This site poses a mixed chemical problem. On the target, a STAS domain-containing protein from Actinoplanes, greasy side chains (L47, L49, I50, V83) lie among acids (D45, D53, D84), with the basic R17 and R44 nearby and the polar Q51 in a loop. A binder has to cover the greasy patches while giving the charged and polar groups suitable partners. The binder here is a nanobody, a single antibody domain that makes contact mainly through three loops, CDR1 to CDR3. Each effect described below rests on how a structure prediction model scores the interface, and the structures are computed too; nothing is measured. Residues are numbered sequentially along each chain as shown.

Target sequence: MVVERTPESCLRVQVTRTGPALVCIAVAGELDLDTAGVLAGRVRDALGLIQPDTMLLDLEKLEFIDVAGVRTLYELHAAAAAVDCTLVIRHAPRTTRWILSVLGLDELFALADRRQRHPEPGS

Starting nanobody, the first parent sequence: QVQLQESGGGLVQPGGSLRLSCAASGSIFSNNNMGWYRQVPGKERELVATIFRNGGTYFADSARGRFTISRGNAKNTVYLQMNNLKPEDTAVYYCWSRKKGRSDESTWGQGTQVTVSS

This is the structural model for those sequences.
């Protein structure tokens, strides 16, 4: 049985400016084919209006993602890079990390984790 | 002192084309992202297109496919080529600029009127 859902109500996106050239985009709920347009719209608007150097995509509250959702993340990463903005992922849940690994995308987003860390406190 | 100067607006029939120009100081042109907003009386300004310092571009859905944006380095000028114009494109078009990383700081031109009417 297929249960119809309102796509926009299943995904919440909050855009917060956290530094001079840094935007945090917090994503909560479900990211799939039906909701990807909400995220894509918010990201494209931020790129055109705010023009940050870095977007931190915070997935801590992401409850679900499928292959279509991951494809959207990849496409948005490329769209940001095309206009000199680095999109990085933070706090991805274990299941999301596993899906990224299966699709060969974990290095694309895992490099952002290494860049987020300050060079070791003892450095 | 005027830092951005728009030109090229006018009256055109539906299906026609116009080319808007925005002349900038060398400092603004070299260091800033630039682009175009438009405003219909009684409505908020809406983004039309952005051209980034590195040459990348972004278009609003209403402009994508019909408009192009470019930089003319010899004249420190940004161009908006508008093709297949429609009555709903009628607005005052504003050139704008903003330094990368200064997202809430923008410089605006004085605007140029575009009217699409039969």
């Amino acid at each position: 049985m297929v249960v119809e859902r309102t796509p926009e109500s299943c995904l919440r996106v909050q855009v917060t400016r956290t530094g001079p050239a840094l935007v945090c985009i917090a994503v909560a709920g479900e990211l799939d084919l039906d909701t990807a347009g909400v995220l894509a719209g918010r990201v494209r608007d931020a790129l055109g209006l705010i023009q940050p150097d870095t977007m931190l995509l915070d997935l801590e509250k992401l409850e679900f993602i499928d292959v279509a959702g991951v494809r959207t993340l990849y496409e948005l990463h490329a769209a940001a890079a095309a206009v000199d903005c680095t999109l990085v992922i933070r706090h991805a849940p274990r299941t999301t990390r596993w899906i990224l690994s299966v699709l060969g995308l974990d290095e694309l987003f895992a490099l952002a984790d290494r860049r987020q860390r300050h060079p070791e406190p003892g450095s | 002192q005027v830092q951005l100067q728009e030109s090229g607006g006018g009256l055109v029939q539906p299906g026609g084309s116009l080319r808007l120009s925005c002349a900038a100081s060398g400092s603004i042109f070299s260091n800033n992202n630039m682009g175009w907003y438009r405003q219909v009386p009684g409505k908020e300004r809406e983004l039309v297109a952005t051209i980034f310092r590195n040459g990348g571009t972004y278009f609003a859905d209403s402009a994508r496919g019909r408009f192009t944006i470019s930089r003319g380095n010899a004249k420190n000028t940004v161009y908006l080529q508008m093709n297949n114009l429609k009555p709903e494109d009628t607005a005052v078009y504003y050139c704008w600029s903003r330094k990368k990383g200064r997202s809430d700081e923008s410089t605006w031109g004085q605007g140029t009127q575009v009217t699409v009417s039969s």

Q: The first step makes two mutations in the binder's CDR3, R98Y and G101Y. What happens when both positions become tyrosine?

A: The pair is predicted to be damaging, so the parent sequence stays. In the parent, R98 hydrogen-bonds to the backbone of target L49, while G101 only grazes R17, P20, A21 and Q51. The model can't place either tyrosine reliably. Losing a charged side chain and adding two bulky rings may both disturb the loop, but the step doesn't separate them.

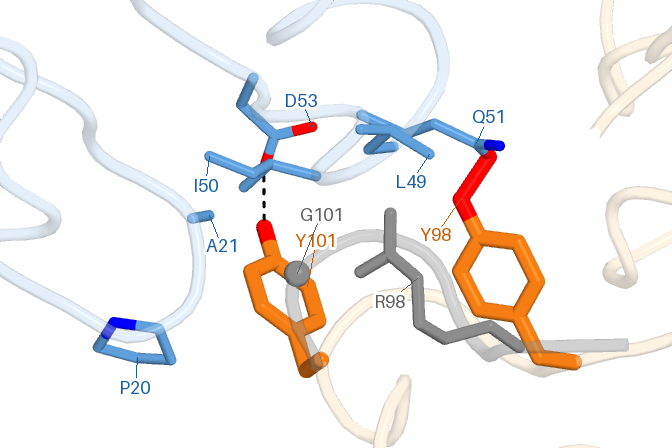
Close-up of R98Y and G101Y near target residues L49, I50 and Q51, with the old side chains gray, the new ones orange and the target's residues blue. The close-ups each come from a single predicted structure, whose polar contacts are dashed; a bond that most other predictions lack is treated as absent in the text.

Q: The next step combines F52Y in CDR2 with R102G and S103V in CDR3. Does the trio help?

A: No, it is predicted to weaken binding, and the parent sequence is kept. F52 rests against target Q51 and V83, and S103 hydrogen-bonds to R17 and touches I50; R102 has only slight contact with R17 and P20. Valine can't make the serine's hydrogen bond, which may contribute, but three mutations came together and none has a dependable modelled position.

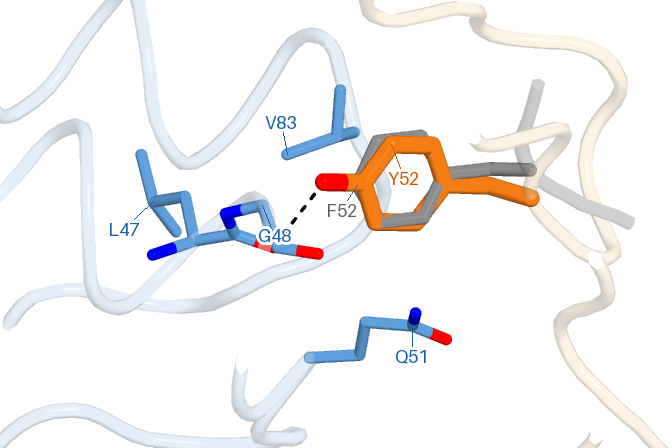
Close-up of F52Y near target residues L47, G48, Q51 and V83.

Q: N54Q, in CDR2, lengthens a side chain by one carbon and keeps its amide. Is that enough to matter?

A: It is predicted to be advantageous, and N54Q joins the parent sequence. N54 merely skims target A82, V83 and D84, whereas Q54 hydrogen-bonds to D84. The extra length probably lets the amide reach the acid. Not everything improves: Y58 gains contact with D45 and L49 but leaves R44, and R98 loses its bond to the backbone of L49.

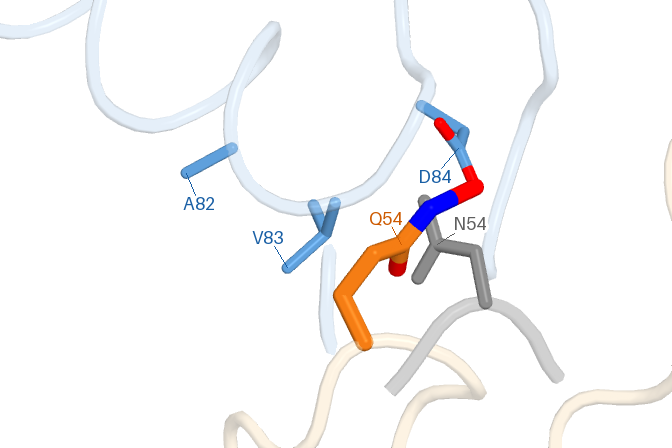
Close-up of N54Q near target residues A82, V83 and D84.

Q: T50L replaces a small polar residue of CDR2 with a larger greasy one. How does the design respond?

A: Badly: the mutation is predicted to be strongly damaging and is not adopted. The T50 side chain hydrogen-bonds to the backbone of target G48. Leucine can't make that bond and takes up more room, and either difference might be responsible. Its own placement is too uncertain to decide.

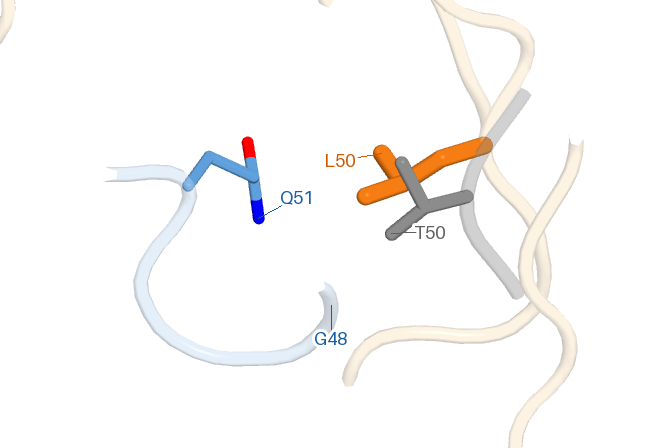
Close-up of T50L near target residues G48 and Q51.

Q: Three mutations arrive together: G56V and F59E in CDR2, and E105I in CDR3. What is their joint effect?

A: Together they are predicted to strengthen binding, and all three enter the parent sequence. Only position 56 gains a direct contact, as V56 settles against target V83, a match of greasy surfaces that plausibly helps. Positions 59 and 105 have no steady target contact before or after, so their share is unknown. One drawback is that the binder's D61 now sits close to the target's D45, acid beside acid.

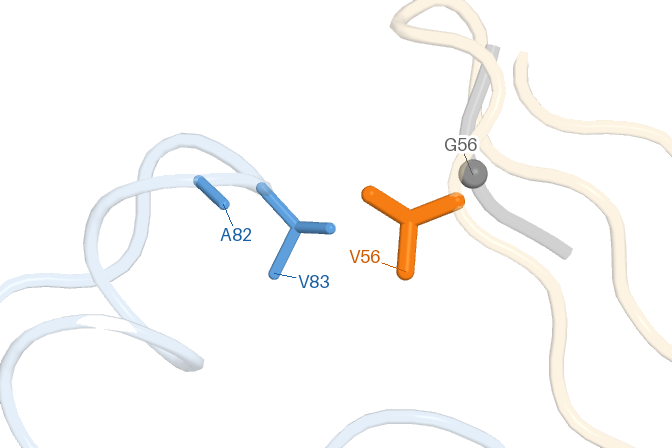
Close-up of G56V near target residues A82 and V83.

Q: Now Y58H in CDR2 is paired with R98L in CDR3. Can the interface absorb both?

A: This step is predicted to be severely damaging, and the parent sequence is unchanged. Y58 touches target R44, D45 and G48 and hydrogen-bonds to D45, while R98 has only loose contact with L49, I50 and Q51. Histidine is smaller than tyrosine and may cover less of this surface. Since neither new side chain is confidently placed, the blame can't be divided.

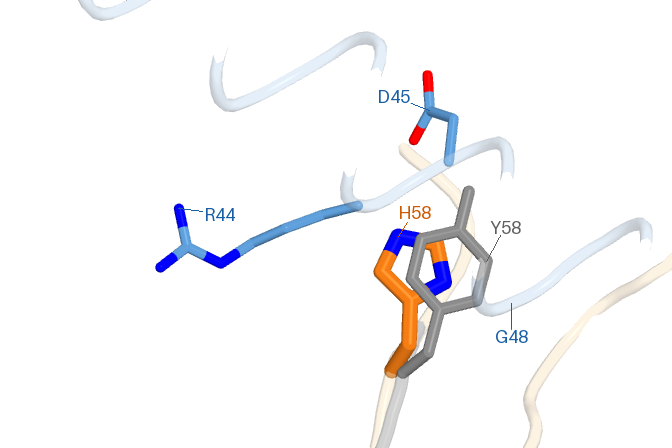
Close-up of Y58H near target residues R44, D45 and G48, with the variant laid onto the earlier design's pose.

Q: R102P puts a rigid residue into CDR3 in place of a long, charged one. What does this single change do?

A: Very little; it is predicted to be tolerated, but it is not carried forward. Neither R102 nor P102 holds a steady contact with the target, which fits the neutral result. Nearby contacts do shift: R98 hydrogen-bonds to the backbone of I50, and K100 moves onto Q51 and away from D84.

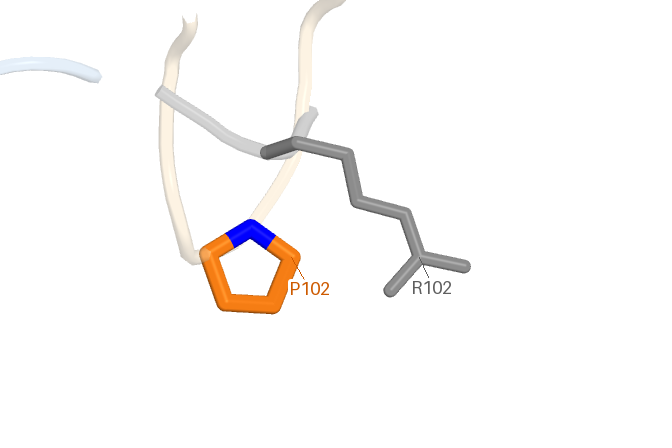
Close-up of R102P, with no target residue close enough to be drawn.

Q: At position 50 the parent sequence still has threonine. What if T50G removes the side chain altogether?

A: T50G is predicted to weaken binding greatly, so threonine remains. Glycine has no side chain to hydrogen-bond to the backbone of target G48 or to fill the space there. Losing both is a likely reason, although the model gives no reliable new pose to confirm it.

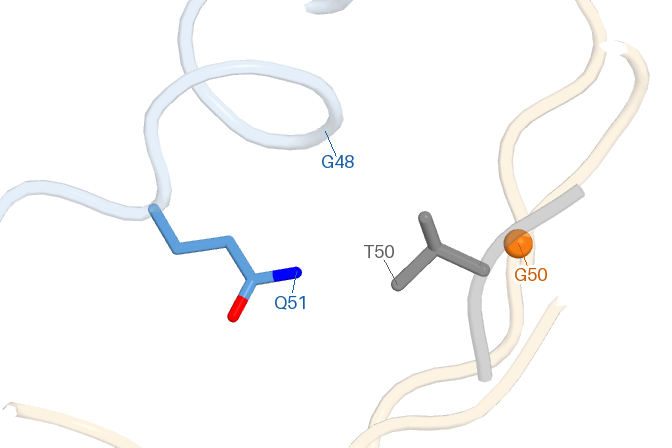
Close-up of T50G near target residues G48 and Q51.

Q: Three charged positions change at once: R53T in CDR2, with R98E and K100R in CDR3. Does the interface survive?

A: The combination is predicted to be highly damaging and is dropped. R53 forms a salt bridge with target D84. K100 forms one with D53 and hydrogen-bonds to the backbone of P52 and D84. Threonine can't replace the first salt bridge, and R98E brings a negative charge to a region rich in acids. K100R keeps its charge, so its part is especially hard to judge.

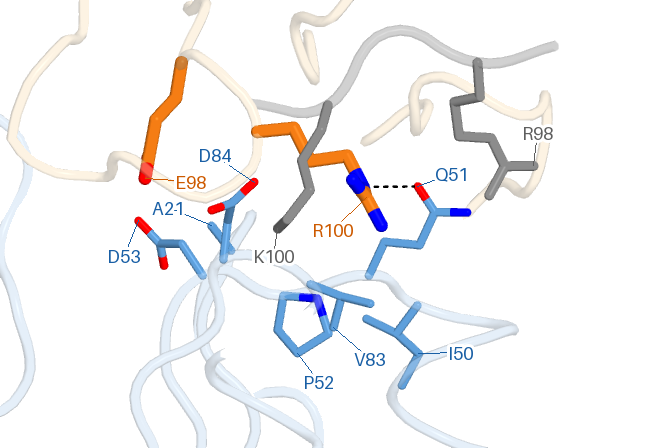
Close-up of R98E and K100R near target residues I50, Q51, D53 and D84.

Q: T50L returns, this time with W96S in CDR3. Does the partner change the result?

A: Yes, the pair is predicted to be advantageous, and both mutations join the parent sequence. L50 now lies against target G48 and Q51, while W96 gives up its contact with Q51 and S96 makes none. Shrinking the tryptophan may make room for leucine. W96S is never tried alone, however, and the parent sequence has changed since T50L was tested by itself.

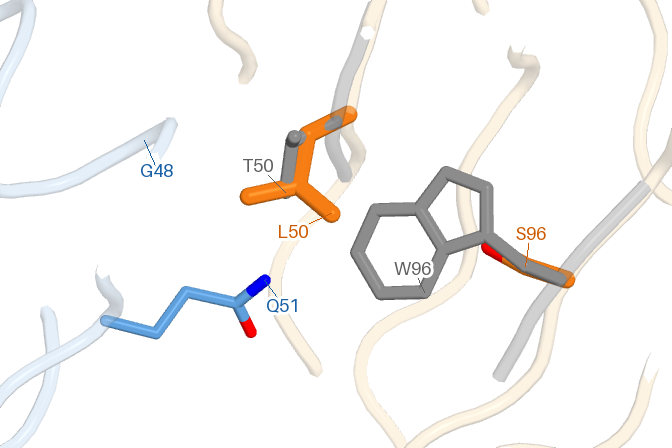
Close-up of T50L and W96S near target residues G48 and Q51.

Q: Q54N reverses an earlier mutation in CDR2. Does glutamine still matter in the current parent sequence?

A: It appears to matter a great deal: Q54N is predicted to be strongly damaging, and Q54 stays. Glutamine touches target V83 and hydrogen-bonds to D84. The shorter asparagine bonds to the backbone of A82 instead, so one polar contact replaces another but the link to the acid is lost.

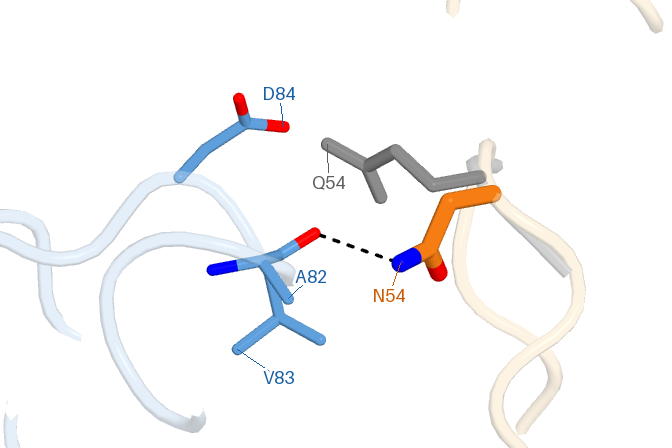
Close-up of Q54N near target residues A82, V83 and D84.

Q: R53K keeps the positive charge in CDR2 but changes the group that carries it. Is lysine an adequate substitute?

A: Lysine is predicted to be tolerated, with no real gain, so R53 remains in the parent sequence. The salt bridge with target D84 gives way to a slight contact. Meanwhile K100 gains hydrogen bonds to the backbone of V83 and D84, which might offset the loss.

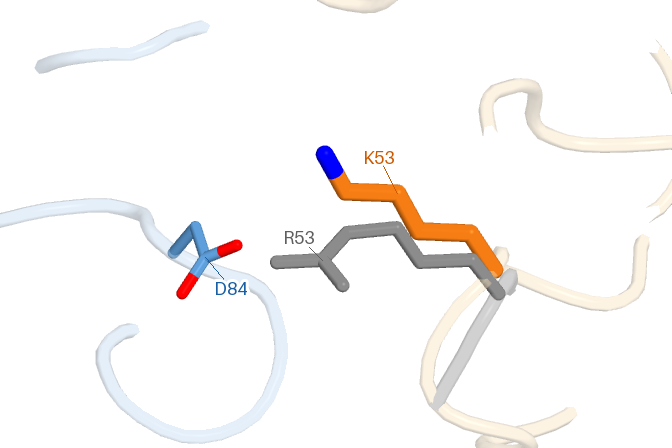
Close-up of R53K near target residue D84.

Q: R102P comes back, now joined by N31G in CDR1. What do the two do together?

A: They are predicted to strengthen binding, and both are carried forward. Neither position has a steady target contact before or after, so direct contacts don't explain the gain. K100 does pick up contact with target Q51 and a hydrogen bond to the backbone of D84. R102P alone was neutral in an earlier parent sequence, so N31G, the pairing or the new background could each be responsible.

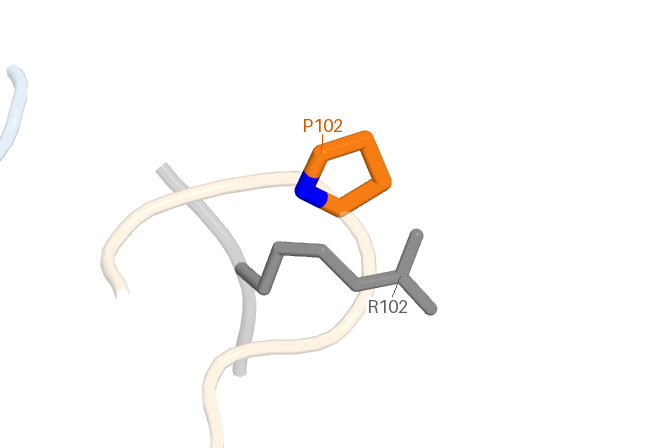
Close-up of R102P, with the old binder laid onto the new pose and no target residue close enough to be drawn.

Q: V56F enlarges a greasy side chain in CDR2, while R98S shortens a charged one in CDR3. What follows?

A: A large loss: the pair is predicted to be very damaging, and the parent sequence stands. V56 rests against target V83. R98 hydrogen-bonds to the backbone of I50 and touches Q51, though it also lies near R17, a like charge. Serine is too short to cover the same ground, and phenylalanine may be too bulky, but the two effects can't be separated.

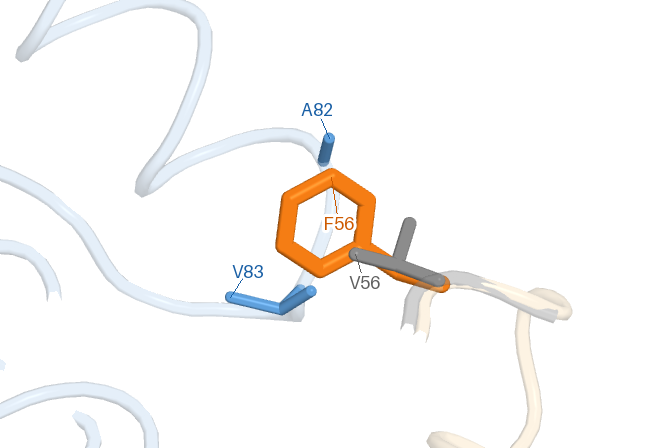
Close-up of V56F near target residues A82 and V83, with the variant laid onto the earlier design's pose.

Q: The next step changes all three loops, with N33H in CDR1, R53S in CDR2 and R98Y in CDR3. Can they be replaced together?

A: Not according to the model, which predicts a severely damaging result; none is kept. N33 hydrogen-bonds to target Q51, R53 pairs with D84, and R98 bonds to the backbone of I50. The step removes two positive charges from an acidic neighborhood, a plausible cause, though N33H may also contribute.

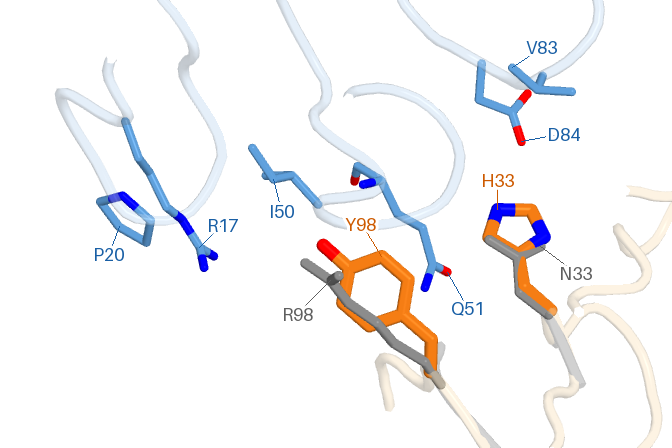
Close-up of N33H and R98Y near target residues R17, I50, Q51 and D84, with the variant laid onto the earlier design's pose.

Q: Last comes S103G in CDR3. Does trimming this serine matter?

A: Hardly: S103G is predicted to be tolerated, and the parent sequence keeps its serine. In the starting design S103 bonded to target R17, but in the current parent sequence it has no steady contact, and neither does G103. With little to lose, a neutral result makes sense.

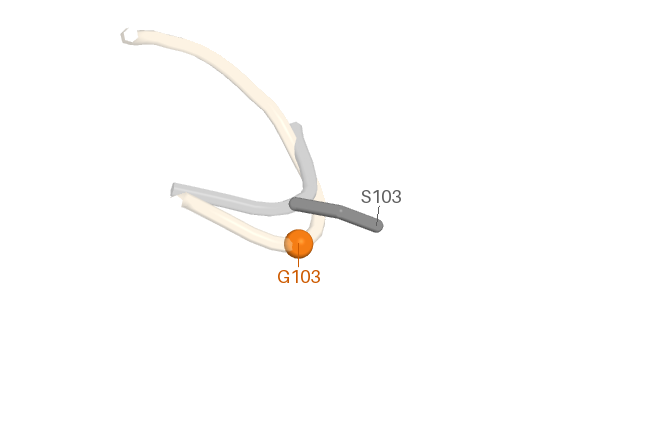
Close-up of S103G, with no target residue close enough to be drawn.

The best design is therefore the parent sequence left by the step that paired N31G with R102P, and it is predicted to be far better than the starting nanobody.

Final nanobody: QVQLQESGGGLVQPGGSLRLSCAASGSIFSGNNMGWYRQVPGKERELVALIFRQGVTYEADSARGRFTISRGNAKNTVYLQMNNLKPEDTAVYYCSSRKKGPSDISTWGQGTQVTVSS

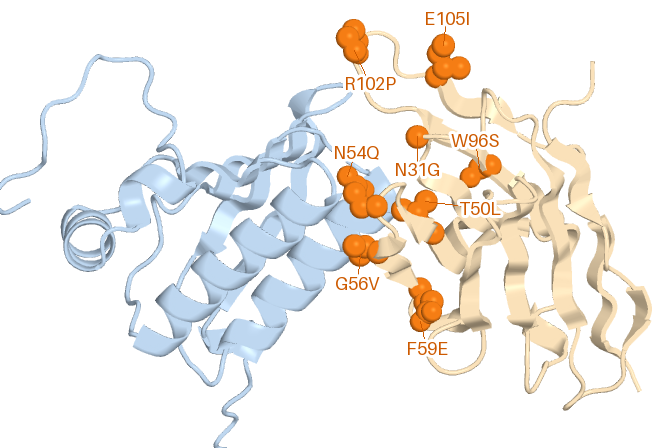
The whole final complex, with the target pale blue, the binder pale orange and the side chains that differ from the start shown as orange spheres.

Q: What does this target want from a binder?

A: The predictions favor a CDR2 that mixes greasy and polar groups. Position 54 gives the clearest lesson: glutamine, long enough to bond to target D84, wins in both directions of the swap. Position 53 wants a positive charge near D84; arginine and lysine both serve, while threonine and serine appear only in failed combinations. At position 50, threonine works beside W96 and leucine works once W96S is present, but glycine fails. V56 and F52 suit the greasy V83, and Y58 suits D45 and G48, though evidence at these three positions comes only from combined mutations.

In the other loops, N33 bonds to Q51, and K100 pairs with D53 while reaching the backbone of P52, V83 and D84. R98 is best left alone: tyrosine, leucine, glutamate and serine all fail there, though never by themselves. Positions 102 and 103 are more forgiving in the later designs. What to avoid is shortening Q54, emptying position 50, or stripping positive charge from the side facing D53 and D84. Two like-charge pairs remain as possible weak spots: the binder's R98 near the target's R17, and the binder's D61 near the target's D45.